# A helical minibinder for a Thermotogaceae carbohydrate kinase

The surface covered by the binder was a largely nonpolar patch of β-strands on a carbohydrate kinase from Thermotogaceae, bordered by loops and a helix. The 83-residue minibinder met it with its second and third helices. All structures and binding outcomes described here were computed, and none was measured.

Target sequence: MSTKIAVVGGSFVDIYIYGDEPHGCEVVEDCGGSGLNVAFALHQLGLQVFFFSNVAKDHRATFLLNKLQRFGFDTNHITVKDGETGLHISFNDRTIAVKRGVNDLDVDVDWKVVSECSFAFINTEVSKRTIENFLKNFQGKIFLDAGPRHILSDDIRSLHEDLILIGNESQCERIACDVIKMGPSGARWNELHIAGDGLAHPYTTGCGDVFDAVLIFSLLKGEERRVALEKAVKVSQEASKSFKSALAKAQAVKDLLEDVEAGLSTSP

Starting binder sequence: MSVLEQIIEELEERKEDAEGIEYDLLDALIDFLQQVVEKREENGDDDDDDDDEEEELLRRAALLYKALVRVEAAEDDDDDDDR

Predicted starting complex, target first:
Amino acid sequence: MSTKIAVVGGSFVDIYIYGDEPHGCEVVEDCGGSGLNVAFALHQLGLQVFFFSNVAKDHRATFLLNKLQRFGFDTNHITVKDGETGLHISFNDRTIAVKRGVNDLDVDVDWKVVSECSFAFINTEVSKRTIENFLKNFQGKIFLDAGPRHILSDDIRSLHEDLILIGNESQCERIACDVIKMGPSGARWNELHIAGDGLAHPYTTGCGDVFDAVLIFSLLKGEERRVALEKAVKVSQEASKSFKSALAKAQAVKDLLEDVEAGLSTSP
Amino acid sequence: MSVLEQIIEELEERKEDAEGIEYDLLDALIDFLQQVVEKREENGDDDDDDDDEEEELLRRAALLYKALVRVEAAEDDDDDDDR
Repeated sequence: MSTKIAVVGGSFVDIYIYGDEPHGCEVVEDCGGSGLNVAFALHQLGLQVFFFSNVAKDHRATFLLNKLQRFGFDTNHITVKDGETGLHISFNDRTIAVKRGVNDLDVDVDWKVVSECSFAFINTEVSKRTIENFLKNFQGKIFLDAGPRHILSDDIRSLHEDLILIGNESQCERIACDVIKMGPSGARWNELHIAGDGLAHPYTTGCGDVFDAVLIFSLLKGEERRVALEKAVKVSQEASKSFKSALAKAQAVKDLLEDVEAGLSTSP
Repeated sequence: MSVLEQIIEELEERKEDAEGIEYDLLDALIDFLQQVVEKREENGDDDDDDDDEEEELLRRAALLYKALVRVEAAEDDDDDDDR
């Protein structure tokens, strides 16, 4: 019944530190990783997600797996590798430490499972070798996000015919993208432009992942590019206003999308 | 052994007994302080050789230490369960 999608990406524990040093701080711990956030958001939107990633045998993996399993997220395709599970620490929405750990290792993809998927998402949290092998072998539409790392070049497009390349402005200066995420300015898909609200928001970590998930979900429902892009822009803006972790944004994505859709139906 | 190296050694001992988020904050804190030690050894011990990279590393370490103190205070509050 549910549409099946393969997601290949990283897995991290995120620690968010908020506050001014003289007044103390708030510390929030959550699951993270851009690929995981996209996968979790798609799960919340009702897709059957096969998430391929690496964790280690450590307390970070225990925390991450326990939390995901409580939400009914399928963790069966997350592989245990030698090393450390990824760790990401931010201060007031700015990355201050990244320990990639086993995210530097190639991801083992179960091609029997993936063969059941007509759609896939992958980003640069995984190794370049993983990306290239996936693009060469997957049969279907691939959404490739050029972030968070700058490891791709323009020749990546030659590896797969049905590819939609997504990135932010900085990433898309280095490699030609189909979809450009522009934060407060909105997003562009070739000549199609959807304006944002023009405002800086306090919680932007994970907004790009929610954007990707909503864009993918809308396209998979058969909606036109303009509608999909408009929904992705609006949901990501709302997610950046109040949700203090990327996973909290992904968890809220269905409610956020319903609110956006209600607003669109009442607009002239 | 420099003062910073002595602090790192004490933090390593704390990390051995730590779990969860406390371990992770200590791990990142030690990593930043280790980088400062390495940078000072490469550049020599010049008092006016505080470049932007070392200052940023120390700033991030201070933030991690603040978060660690906050986490430890929260754990102590949980242990003082009122009845």

Each mutant was built on, and compared with, the best design up to that point, called the working design.

1. The mutation A67K replaced a small side chain in the binder's third helix that rested against target Ile17. Our model suggested that it severely hindered recognition of the target. No reliable bound structure emerged, probably because a long, charged lysine fitted poorly against this nonpolar spot.

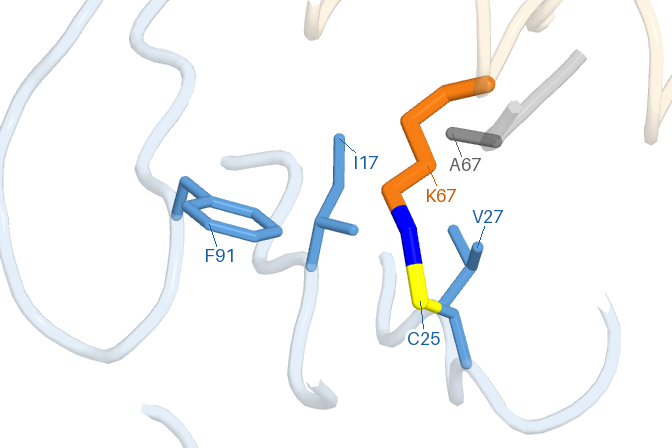
A67K, with the old side chain in gray, the new one in orange, and target residues Ile17, Cys25, Val27 and Phe91 in blue. In every panel, a dashed line is a polar contact in that particular model; the discussion ignores those that don't recur across predictions.

2. E56R reversed the charge of a third-helix residue that had no lasting contact with the target. With it in place, predicted binding was about the same as for the working design. The arginine found no partner either, and binder Arg60 lost its hydrogen bond to the backbone of target Ile96. The mutation was not kept.

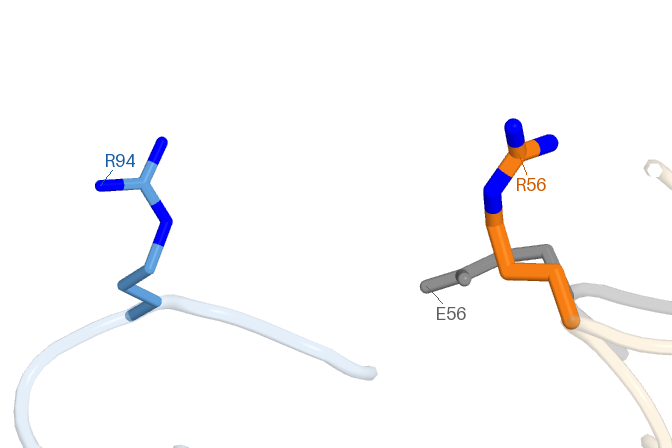
E56R, shown with target Arg94.

3. This mutant combined I21R, D27E, R60Y and K66F. Binder Ile21 had lain against target Ile15 and Glu29, and Asp27 had formed salt bridges with target Arg60 and Lys99. Binder Arg60 and Lys66 had hydrogen-bonded to the backbone at target Ile96 and Glu21, respectively. Set against the working design, the mutant was predicted to bind more weakly. Glu27 preserved the salt bridges, and Arg21 traded the Ile15 contact for a hydrogen bond to the backbone of target Val27, but Tyr60 and Phe66 lost their predecessors' hydrogen bonds. These losses may have mattered, although no single mutation could be blamed.

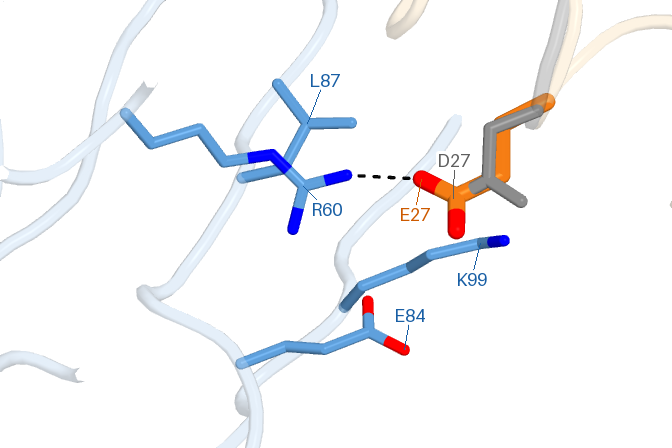
D27E, shown with target Arg60, Glu84, Leu87 and Lys99.

4. A62G removed the methyl group of a third-helix alanine that made no consistent target contact. The model suggested that this did not affect recognition. Glycine made no contact either, and its tendency to loosen helices carried no evident cost. The working design kept its alanine.

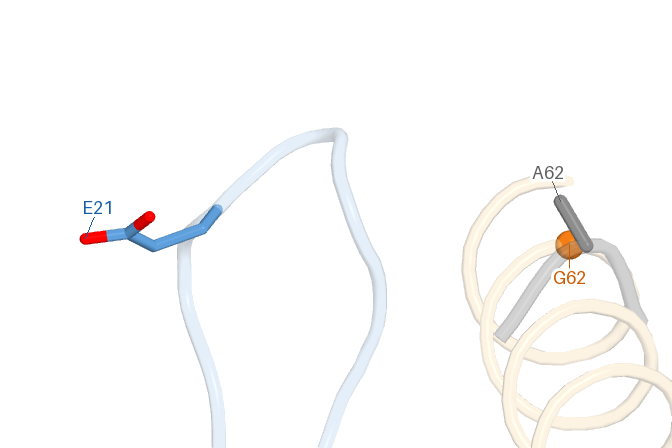
A62G, shown with target Glu21.

5. I21F put an aromatic ring in the second helix, where isoleucine had touched target Ile15 and Glu29. With this mutation, predicted binding was weaker than for the working design. The model could not place the binder with confidence. Nonpolar character alone was apparently insufficient, and the ring may have been too broad for the site.

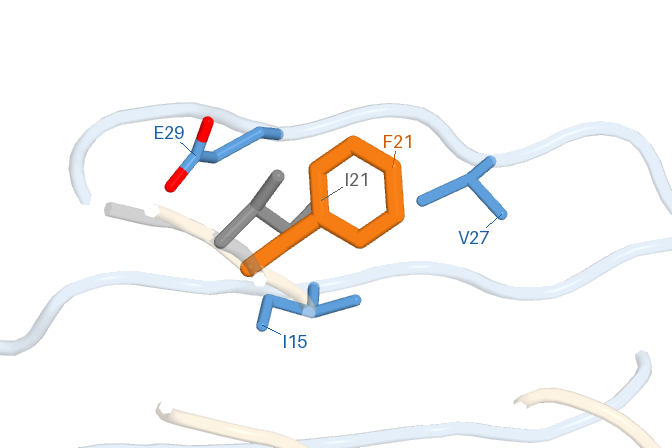
I21F, shown with target Ile15, Val27 and Glu29.

6. K66R exchanged one positive side chain for another in the third helix. The lysine had hydrogen-bonded to the backbone of target Glu21 and leaned on both Glu21 and Cys25. Of the two designs, the mutant was predicted to bind more tightly, and it became the working design. Arginine kept the hydrogen bond but lost the packing, so the contacts did not explain the gain. Its guanidinium group may have offered the backbone better bonding geometry.

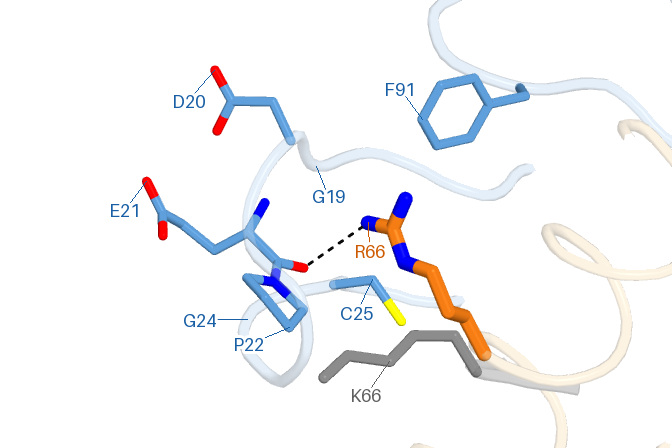
K66R, shown with target residues including Glu21, Pro22, Cys25 and Phe91.

7. A67Y returned to the binder alanine facing target Ile17. Our model suggested that the mutation greatly impaired recognition, and it gave no dependable complex. Since lysine and tyrosine differ in chemistry but are both much larger than alanine, lack of room was the simplest explanation for both results.

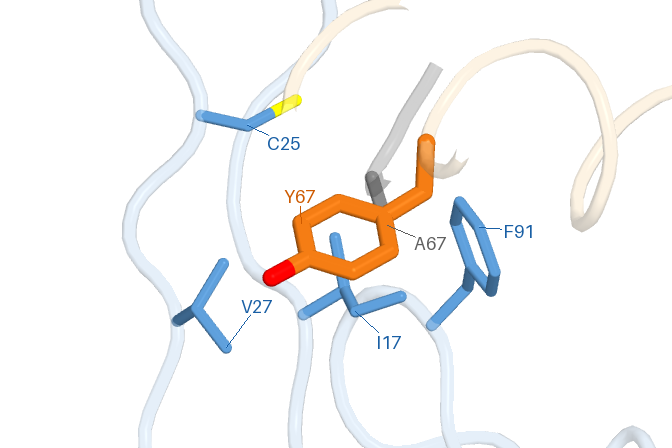
A67Y, shown with target Ile17, Cys25, Val27 and Phe91.

8. D24E, R59F, L63R and L64I were introduced together. Binder Asp24 had hydrogen-bonded to target His59 and formed a salt bridge with target Arg60, while binder Arg59 sat near the like charge of target Arg94. Leu63 had touched target Phe91, and Leu64 target Ile89 and Ile96. With these mutations, computed binding was far weaker than for the working design, and the binder's position was left unresolved. Placing a charge against Phe91 and lengthening the acid at position 24 were plausible causes, but neither was isolated.

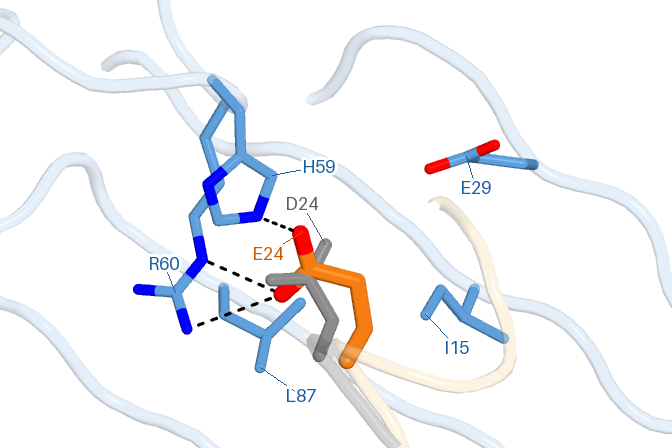
D24E, shown with target Ile15, Glu29, His59, Arg60 and Leu87.

9. L63I shifted the branch point of the binder side chain lying on target Phe91. Compared with the working design, the mutant was predicted to bind more tightly, and it was carried forward. Isoleucine reached target Ile17 as well as Phe91, suggesting a better fit to the nonpolar strands. The gain came despite the loss of the salt bridge between binder Asp27 and target Arg60.

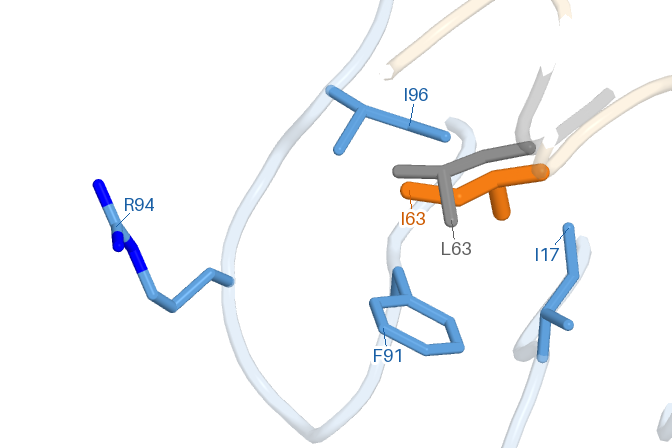
L63I, shown with target Ile17, Phe91, Arg94 and Ile96.

10. D24N neutralized a second-helix aspartate that bonded to target His59 and Arg60 but also lay close to the negative Glu29. The model suggested that recognition was essentially unchanged. Asparagine hydrogen-bonded to target Glu29 and Arg60 and gave up His59, while binder Asp27 recovered its salt bridge with target Arg60. Relief from repulsion may have offset the lost attraction. The aspartate was retained.

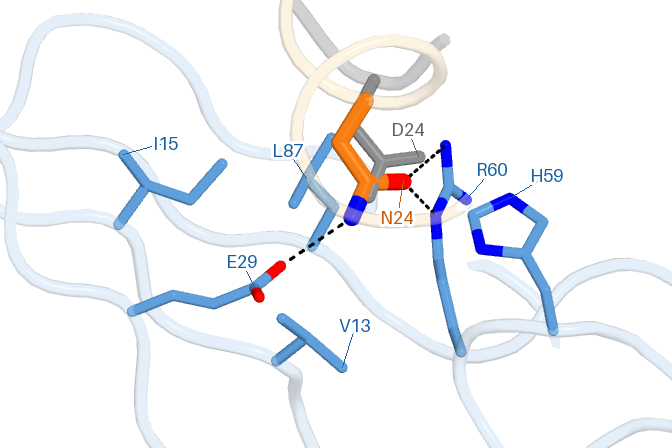
D24N, shown with target residues including Glu29, His59, Arg60 and Leu87.

11. The next mutant carried I21L, F32I, N43G and L64I. Binder Ile21 had contacted target Ile15 and Glu29, Phe32 had touched target Ala97, and Leu64 target Ile89 and Ile96. Asn43, in a binder loop, had no regular partner. With all four in place, predicted binding was stronger, and the mutant became the working design. Leu21 added target Val27 to its contacts, whereas Ile32 only grazed the surface, Ile64 kept only Ile96, and Gly43 made no contact. Binder Asp27 again paired with target Arg60, and both Asp27 and Asp31 settled against target Lys99. The wider reach of Leu21 may have helped, but the credit belonged to the set.

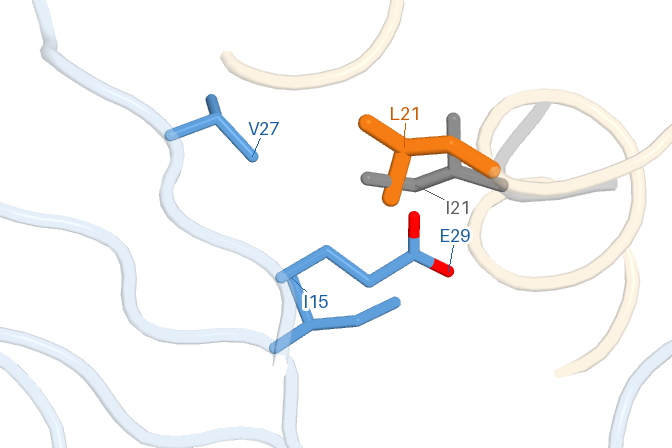
I21L, shown with target Ile15, Val27 and Glu29.

12. D24N was applied to the new working design, in which the aspartate still sat among target Glu29, His59, Arg60 and Leu87. Mutant and working design were predicted to bind about equally. Asparagine again hydrogen-bonded to Glu29 and Arg60, suggesting that a short polar side chain could serve here without a charge. The mutation was not adopted.

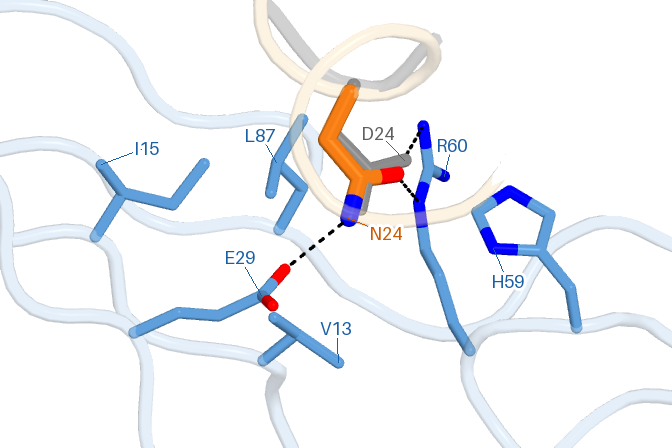
D24N, shown with target residues including Ile15, Glu29, His59 and Arg60.

13. L21F, D31S, I32P and I64Q were combined. Binder Leu21 had covered target Ile15, Val27 and Glu29, and Asp31 had rested on target Lys99. Ile32 had brushed target Ile96 and Ala97, while Ile64 lay on Ile96. Our model suggested that the combination strongly hindered recognition, and no trustworthy arrangement was found. Phenylalanine at position 21 had already scored poorly alone. Proline could also have disrupted the second helix, and glutamine put a polar group at a nonpolar contact, but these effects could not be separated.

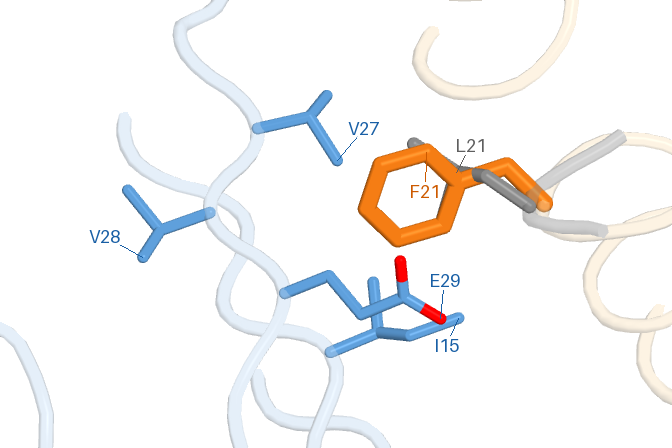
L21F, shown with target Ile15, Val27, Val28 and Glu29.

14. D81A removed a charge near the binder's C-terminus, where the aspartate had no persistent target contact. With it, predicted binding matched that of the working design. Alanine made no contact either, as expected for a position away from the interface, and it was not kept.

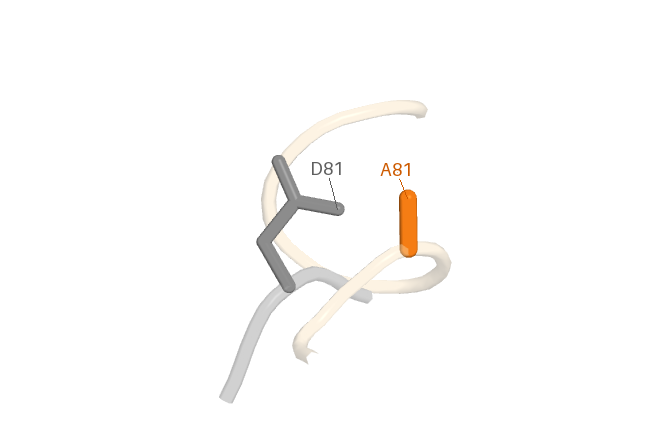
D81A, with the old binder laid onto the new pose and no target residue close enough to be drawn.

15. This mutant joined L21I, D24E, R60E and I63R. Binder Leu21 had touched target Ile15, Val27 and Glu29, and Asp24 had bonded to target His59 and Arg60. Binder Arg60 had hydrogen-bonded to the backbone of target Ile96, and Ile63 had spanned target Ile17, Phe91 and Ile96. Relative to the working design, the mutant was predicted to bind far more weakly, and it had no well-defined bound structure. It shared Glu24 and Arg63 with mutant 8, casting suspicion on both without isolating either. A glutamate side chain at position 60 would also be unable to donate the hydrogen bond to Ile96.

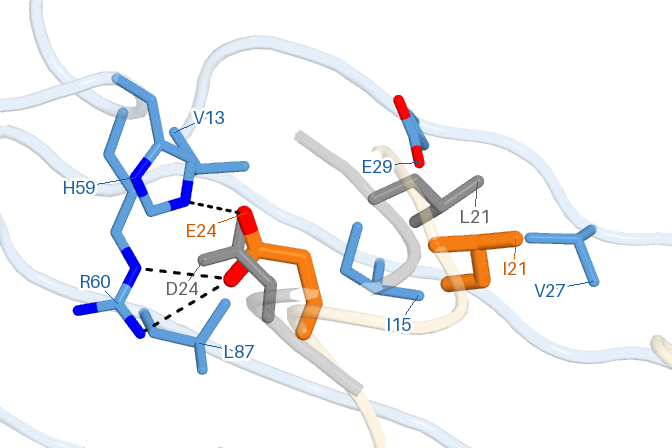
D24E and L21I, shown with target residues including Ile15, Val27, Glu29, His59 and Arg60.

The best design overall was mutant 11, which carried I21L, F32I, N43G, L63I, L64I and K66R. It had a confidently modelled interface and was predicted to bind far better than the starting design.

Final binder sequence: MSVLEQIIEELEERKEDAEGLEYDLLDALIDILQQVVEKREEGGDDDDDDDDEEEELLRRAAIIYRALVRVEAAEDDDDDDDR

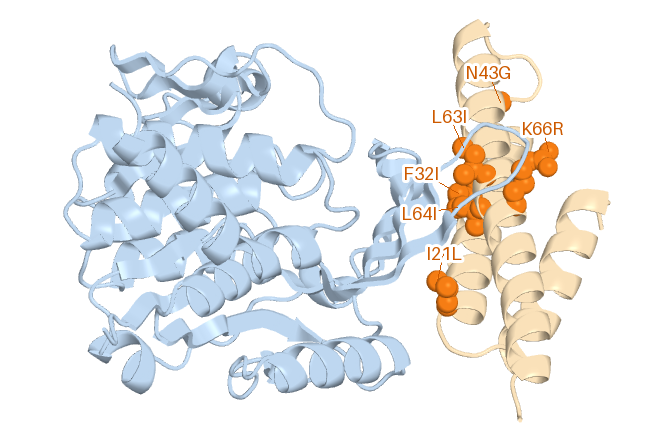
The final complex, with the target in pale blue, the binder in pale orange, and side chains that differ from the start as orange spheres.

On the target's strands, the predictions favored aliphatic side chains of well-matched size. Binder Leu21 and Leu25 covered target Ile15, binder Ile63 bridged target Ile17, Phe91 and Ile96, and Ile64 and Val71 met target Ile96 and Val27, respectively. Position 67, facing target Ile17, was best left as small as alanine.

At the rim, the predictions favored a short polar residue, aspartate or asparagine, at binder position 24, and the best design kept Asp27 paired with target Arg60 and Lys99. Binder Arg60 and Arg70 hydrogen-bonded to the target backbone at Ile96 and Cys25. Arginine was preferred to lysine at position 66, although it made no steady contact in the final model.

The predictions argued against bulk at binder position 67 and phenylalanine at 21. Arginine at 63, glutamate at 24 and proline in the second helix were also disfavored, less certainly, because they appeared only alongside other mutations. The changes tried outside the interface, at positions 56, 62 and 81, brought no predicted benefit.